# Shaping a Helical Minibinder Against a Phage Protein

The target is a phage protein, or possibly one domain of it. Its binding site combines a helical face, carrying both greasy and polar side chains, with neighbouring strands.

Target sequence: MGLLPARTAVLNYMSTVDEADTQQVMLALKSQYGREKQFTEPLFLEHLMSLECNGYLEQTGYDLDELGNLRIRYKITEDGQSAVEKYVVKEFRH

The starting minibinder, 65 residues long: METEKERMLKEALRKAKRQMKKVMADYAEQLAKGGSRELGERYLAKALRVVENHMSDLVRILKEN

The predicted pose of the binder on its target:
Amino acid sequence: MGLLPARTAVLNYMSTVDEADTQQVMLALKSQYGREKQFTEPLFLEHLMSLECNGYLEQTGYDLDELGNLRIRYKITEDGQSAVEKYVVKEFRH
Amino acid sequence: METEKERMLKEALRKAKRQMKKVMADYAEQLAKGGSRELGERYLAKALRVVENHMSDLVRILKEN
Repeated sequence: MGLLPARTAVLNYMSTVDEADTQQVMLALKSQYGREKQFTEPLFLEHLMSLECNGYLEQTGYDLDELGNLRIRYKITEDGQSAVEKYVVKEFRH
Repeated sequence: METEKERMLKEALRKAKRQMKKVMADYAEQLAKGGSRELGERYLAKALRVVENHMSDLVRILKEN
């Protein structure tokens, strides 16, 4: 089996936690995807936003850290859980 | 009761979702006609612009007095 597409891997990770922001998602996927040129925060936020647009995630909050950097948090929806079961082969699900 | 900041954040979220949905829908329509690396690159450029605008909007609203 090869790696999941990054967007699908993001959704799969979100199915294992109650809530996560972009940095937590990137940290979780670093061992598998961290060597790719597109392992960047803007791209992973694009993944989260597109998943939200499809109804698989919902944004749950945002704040600024001590340096003024924006953090945006998401959680998986019921539709997102169903999508993981439908689109992710069993051995890639946690 | 909803505060003004909360209203602005909700509207920013709705705007960002509308913009992203449009970019995604346009991409899907063009992809159905035949995909290419160039089409994917155009999608990414547009999608990242939506992301950047959304982040900028949220920072501005969260920093307002």

The binder's first helix lies against target Met49, Ser50, Glu52, Cys53, Gln59 and Tyr62. Its second runs from target Pro42, Leu45 and Glu46 to the strands around Leu64, Leu70 and Ile72. Every structure and outcome here is computed rather than measured. Each round mutates the baseline, the top-ranked design at that point, and is compared with it.

## Round 1

What do Tyr43→Trp and Ala47→Val do in the binder's second helix?

Result: Predicted affinity decreases sharply. In the baseline, Tyr43 hydrogen-bonds to target Glu46, which Ala47 only grazes. Tryptophan lacks tyrosine's hydroxyl and valine adds bulk nearby, so either could disturb this spot. The variant cannot be placed reliably, leaving the cause open.

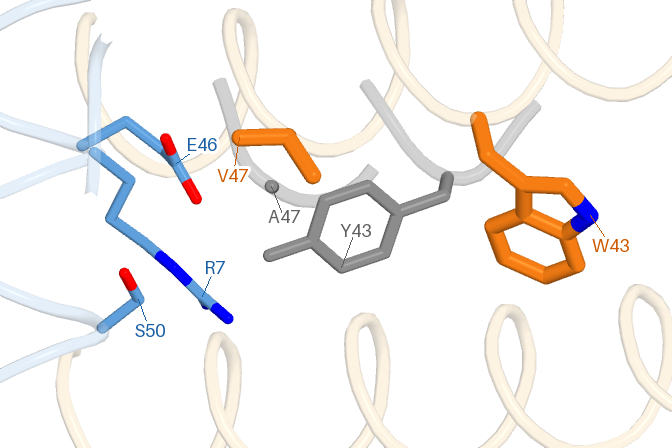
Tyr43→Trp and Ala47→Val with target Arg7, Glu46 and Ser50; in close-ups, old side chains are gray, new ones orange and target residues blue. Here and below, any dashes link polar atoms that lie close in one sampled model; the description keeps to bonds found in a majority of the models.

## Round 2

How does the binder respond to two smaller residues, Leu13→Val and Val59→Gly?

Result: Computed binding goes down steeply. Leu13 rests against target Gln59 and Tyr62, and Val59 against target Leu70, but neither replacement keeps a consistent contact. Lost reach is a plausible cause, and glycine also tends to destabilize helices.

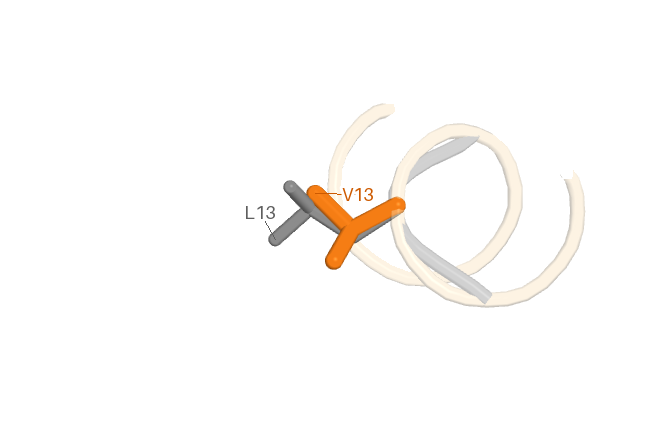
Leu13→Val, with the old binder laid onto the new pose and no target residue close enough to draw.

## Round 3

What happens when the first helix takes Ala16→Arg and Met20→Gln?

Result: The variant ranks much lower. Baseline Met20 lies against target Met49 and Cys53, with Ala16 just brushing Met49. No dependable model of the new complex emerges, but a charged group and a polar amide may both be poor partners for this sulfur-containing, nonpolar patch.

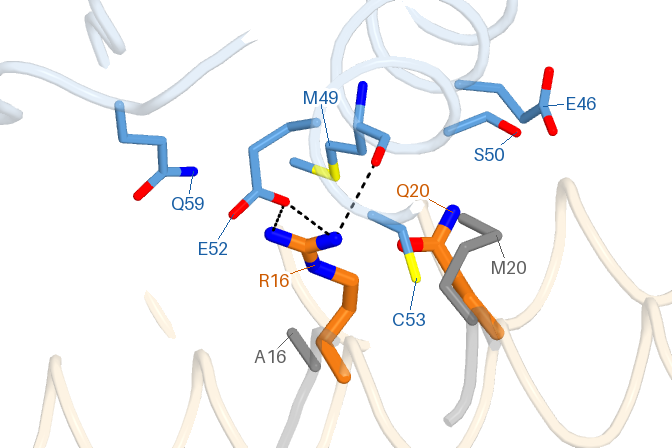
Met20→Gln and Ala16→Arg with target Glu46, Met49, Ser50, Glu52, Cys53 and Gln59.

## Round 4

What about one mutation in each helix, Met24→Pro and Val51→Ala?

Result: The pair is predicted to impair binding severely. Met24 covers target Ser50 and Cys53, while Val51 nestles among target Leu45, Glu46 and Met49. Proline interrupts a helix's backbone hydrogen bonds and alanine offers less packing surface. Either could contribute, and the variant's position on the target is uncertain.

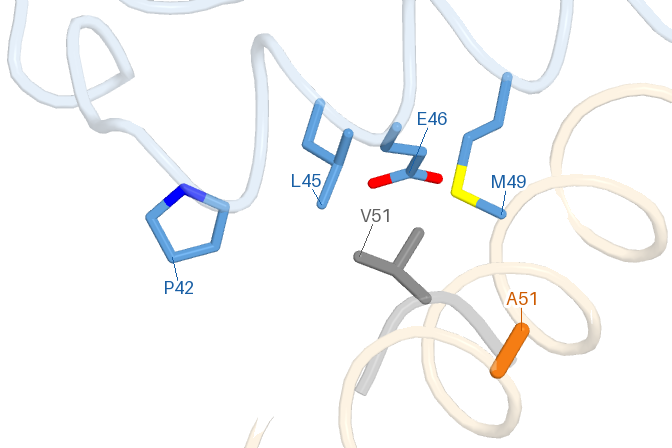
Val51→Ala with target Pro42, Leu45, Glu46 and Met49.

## Round 5

What follows from Met55→Arg alone, in the second helix?

Result: Predicted affinity increases. Arginine touches target Leu45 and Leu70 just as methionine does, probably because its hydrocarbon stem can lie along leucines while its charged tip stays solvated. Binder His54 also gains a hydrogen bond to target Gln59, so the benefit may be indirect. Arg55 joins the baseline.

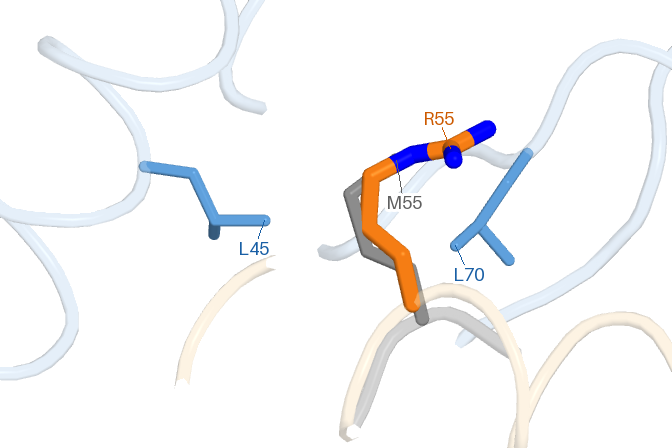
Met55→Arg with target Leu45 and Leu70.

## Round 6

How do Ala47→His and Leu58→Ile fare together?

Result: The variant is predicted to bind far more weakly. Where Ala47 skims target Glu46, histidine presses against it and forms a hydrogen bond, but binder Tyr43 loses its own bond to that glutamate. Ile58 keeps leucine's contacts with target Tyr62 and Leu70 but misses Ile72, and binder Lys17 leaves target Glu52. A new hydrogen bond can evidently come with losses elsewhere. The baseline stands.

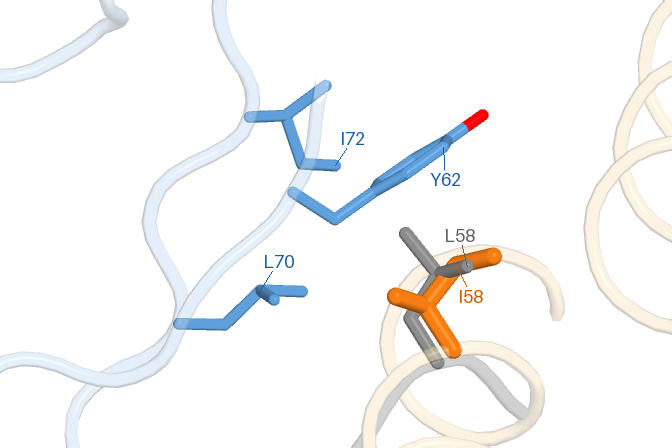
Leu58→Ile with target Tyr62, Leu70 and Ile72.

## Round 7

What is the effect of Ala16→Ser with the charge reversal Arg49→Glu?

Result: Computed binding is essentially unchanged. Serine, like alanine, makes only glancing contact with target Met49. Binder position 49 has no lasting contact with either charge, which probably explains its tolerance. Neither mutation is kept.

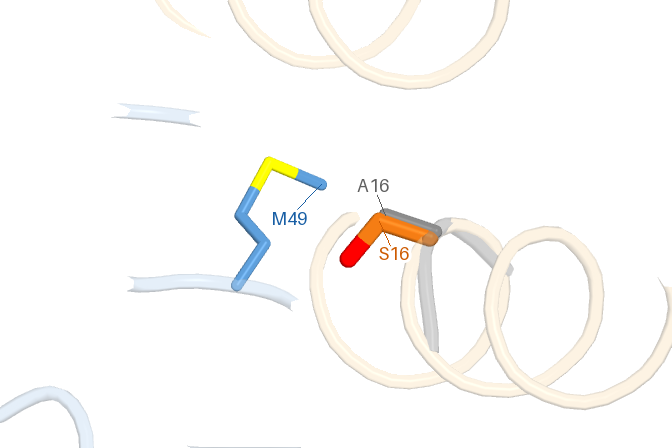
Ala16→Ser with target Met49.

## Round 8

What comes of two nonpolar exchanges, Met20→Phe and Leu44→Met?

Result: Predicted affinity falls a long way. Met20 sits against target Met49 and Cys53, whereas Leu44 hardly reaches target Leu43. A rigid ring may not fit where flexible methionine does. However, the new complex is too uncertain to read, and the effect of Met44 cannot be separated out.

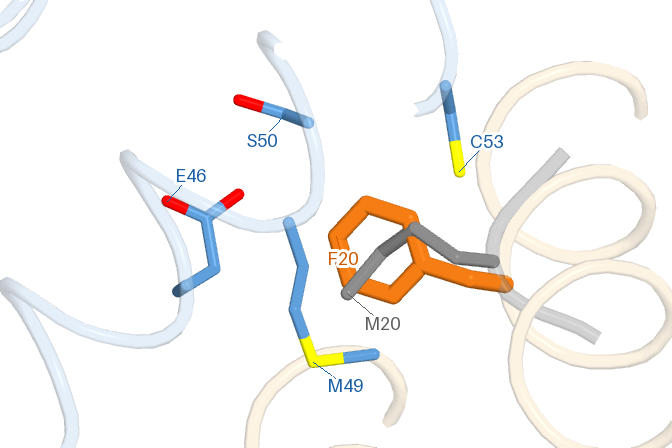
Met20→Phe with target Glu46, Met49, Ser50 and Cys53.

## Round 9

Where do Leu44→Asn and Ala47→Ile leave the design?

Result: It ranks far below the baseline. Asn44 gives up leucine's faint contact with target Leu43, and Ile47 leans on target Glu46 more than alanine does. Binder Tyr43 loses its hydrogen bond to Glu46, Arg55 loses target Leu45, and Leu58 loses target Tyr62. Valine, histidine and isoleucine at 47 all accompany large drops, which suggests crowding, though each comes with a second mutation.

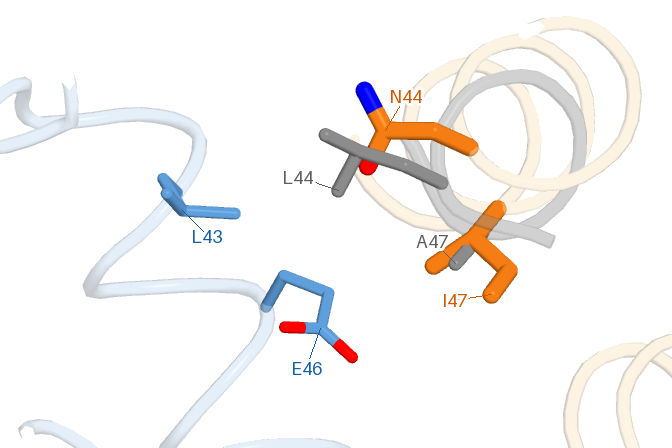
Ala47→Ile and Leu44→Asn with target Leu43 and Glu46.

## Round 10

What does Tyr43→Thr do by itself?

Result: Computed binding goes down drastically. Baseline Tyr43 both lies against target Glu46 and hydrogen-bonds to it, while the threonine variant finds no reliable placement. Threonine has a hydroxyl without the reach, and the tryptophan of round 1 has size without the hydroxyl. The position seems to need both.

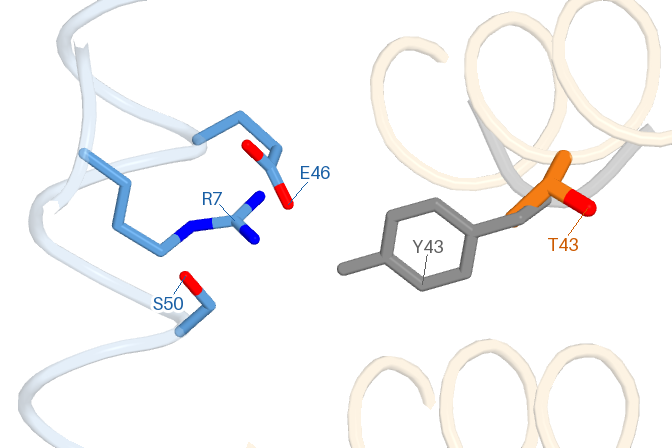
Tyr43→Thr with target Arg7, Glu46 and Ser50.

## Round 11

How does the binder take Leu13→His together with His54→Tyr?

Result: The pair is predicted to improve binding. His13 retains leucine's contact with target Gln59 and adds a hydrogen bond to target Glu52. Tyr54 preserves histidine's contact with target Met49 and its hydrogen bond to Gln59, and also reaches target Ile72. Polar rings plausibly suit this mixed surface because they can both pack and bond. Neither mutation can be credited alone, and both enter the baseline.

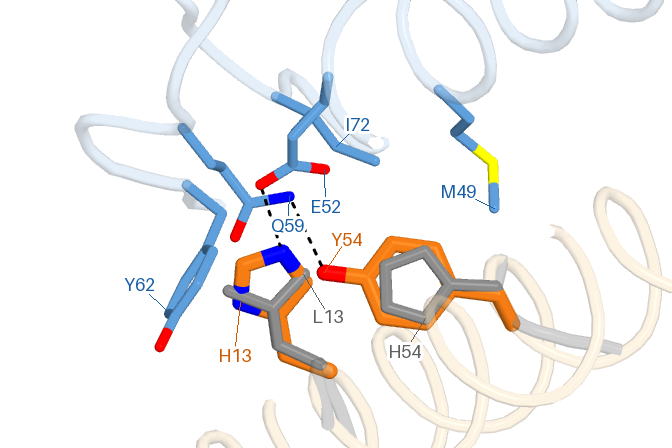
His54→Tyr and Leu13→His with target Met49, Glu52, Gln59, Tyr62 and Ile72.

## Round 12

What does the single mutation Ala16→Ile bring to the first helix?

Result: Predicted affinity decreases. Isoleucine turns alanine's light touch on target Met49 into full contact, so the contacts alone do not explain the loss. Space may be tight here, which would also fit the tolerated serine and the poor showing of the arginine variant. Ala16 stays.

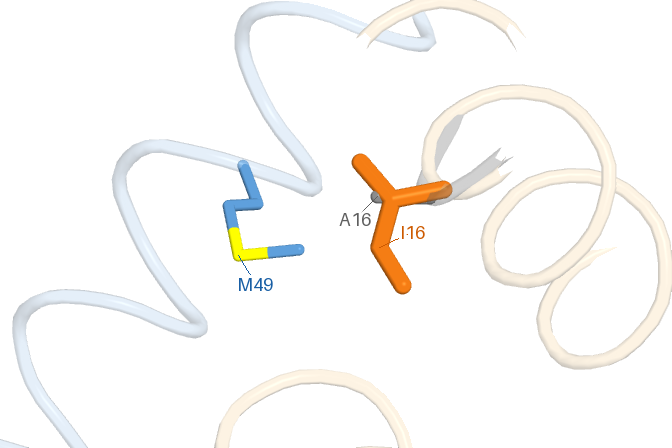
Ala16→Ile with target Met49.

## Round 13

What happens when Ala16→Ser is paired with Gly40→Glu?

Result: The variant ranks about level with the baseline. Serine again just brushes target Met49, as alanine does, and binder position 40 holds no regular contact before or after. A small residue at 16 and a change away from the interface appear to matter little. The baseline is unchanged.

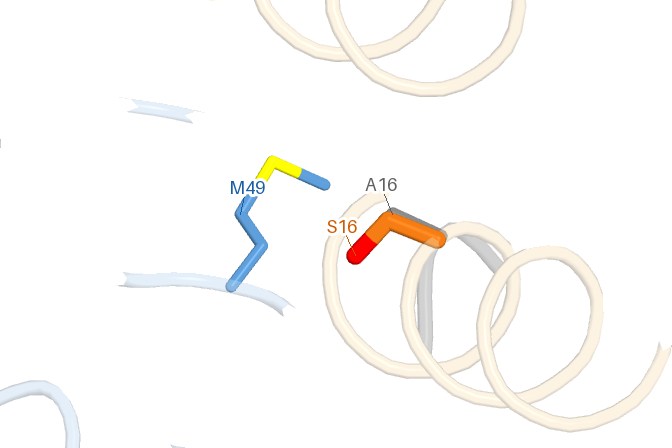
Ala16→Ser with target Met49.

## Round 14

How does Leu9→Ile, near the start of the first helix, compare?

Result: Computed binding holds about steady. Both isomers rest against target Tyr62, suggesting that this aromatic ring accepts either branching pattern from a nonpolar partner. Leu9 is retained.

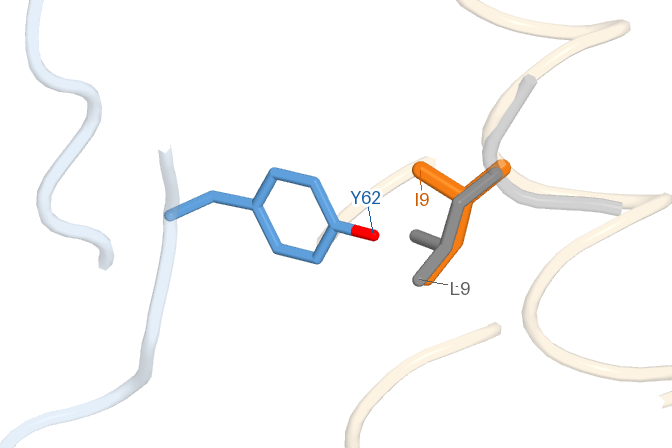
Leu9→Ile with target Tyr62.

## Round 15

What do two rings in the second helix, Val51→His and Leu58→Phe, produce?

Result: This design is predicted to bind much more weakly. Baseline Val51 fits among target Leu45, Glu46 and Met49, and Leu58 meets target Leu70 and Ile72. Either ring might overfill a space suited to an aliphatic side chain, but without a trustworthy model of the complex that remains an inference.

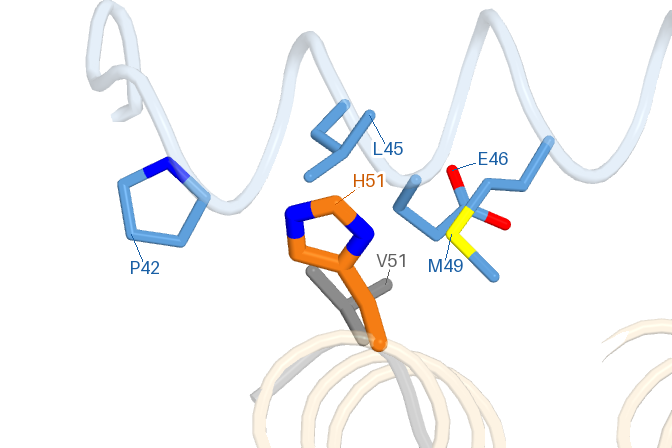
Val51→His, with the variant laid onto the earlier design's pose, beside target Pro42, Leu45, Glu46 and Met49.

## Round 16

What is the outcome of combining Val51→Ala with Val59→Tyr?

Result: The variant ranks lower. Ala51 keeps target Leu45 and Glu46 but loses Met49, and position 59 trades target Leu70 for Leu64. Binder Leu48 newly touches target Leu43, and binder Glu52 meets target Pro42. These gains apparently do not offset the lost hydrophobic contacts, though the two mutations' shares are unknown. Neither is carried forward.

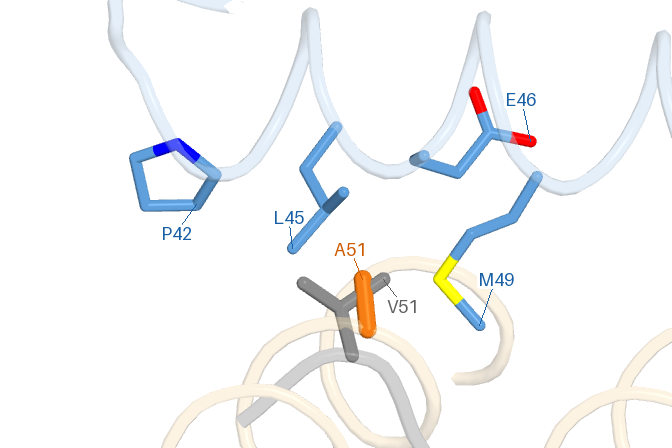
Val51→Ala with target Pro42, Leu45, Glu46 and Met49.

## The final design

The overall best is the round 11 design, carrying Leu13→His, His54→Tyr and Met55→Arg. It ranks far higher than the start, and its interface is predicted with confidence.

Final sequence: METEKERMLKEAHRKAKRQMKKVMADYAEQLAKGGSRELGERYLAKALRVVENYRSDLVRILKEN

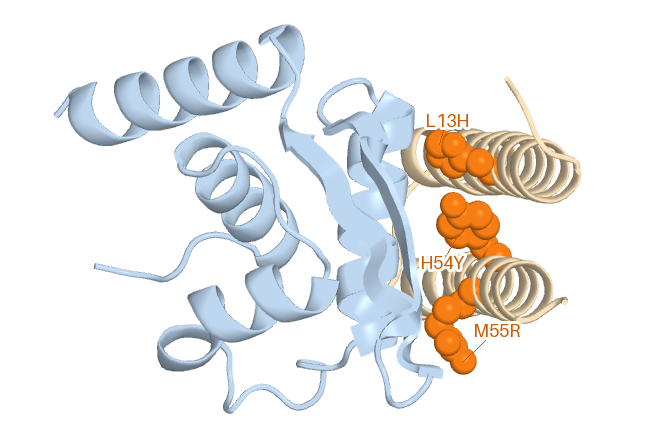
The whole final complex, with the target pale blue, the binder pale orange and side chains that differ from the start as orange spheres.

## What this target wants

The predictions favor a nonpolar core of well-fitted side chains. Binder Met20 and Met24 cover the target helix around Cys53, Val51 sits between target Leu45 and Met49, and Leu58 and Val59 meet target Leu70 on the strands. Evidence for these positions comes from paired mutations, so it is suggestive. Binder position 9 accepts leucine or isoleucine against target Tyr62.

Around that core, the models favor residues combining packing surface with a polar group: Tyr43 bonded to target Glu46, His13 to target Glu52, Tyr54 to target Gln59, and Arg55 lying along target Leu45 and Leu70. Single mutations support Tyr43 and Arg55, while His13 and Tyr54 are supported only as a pair.

The predictions argue against shortening Tyr43 or adding bulk at binder position 16, and probably at 47. They also caution against rings at 20, 51 and 58, trimming Val51 or Val59, and putting proline or glycine at helical contact positions. Extra contact is favored when the existing hydrogen bonds and close packing survive it.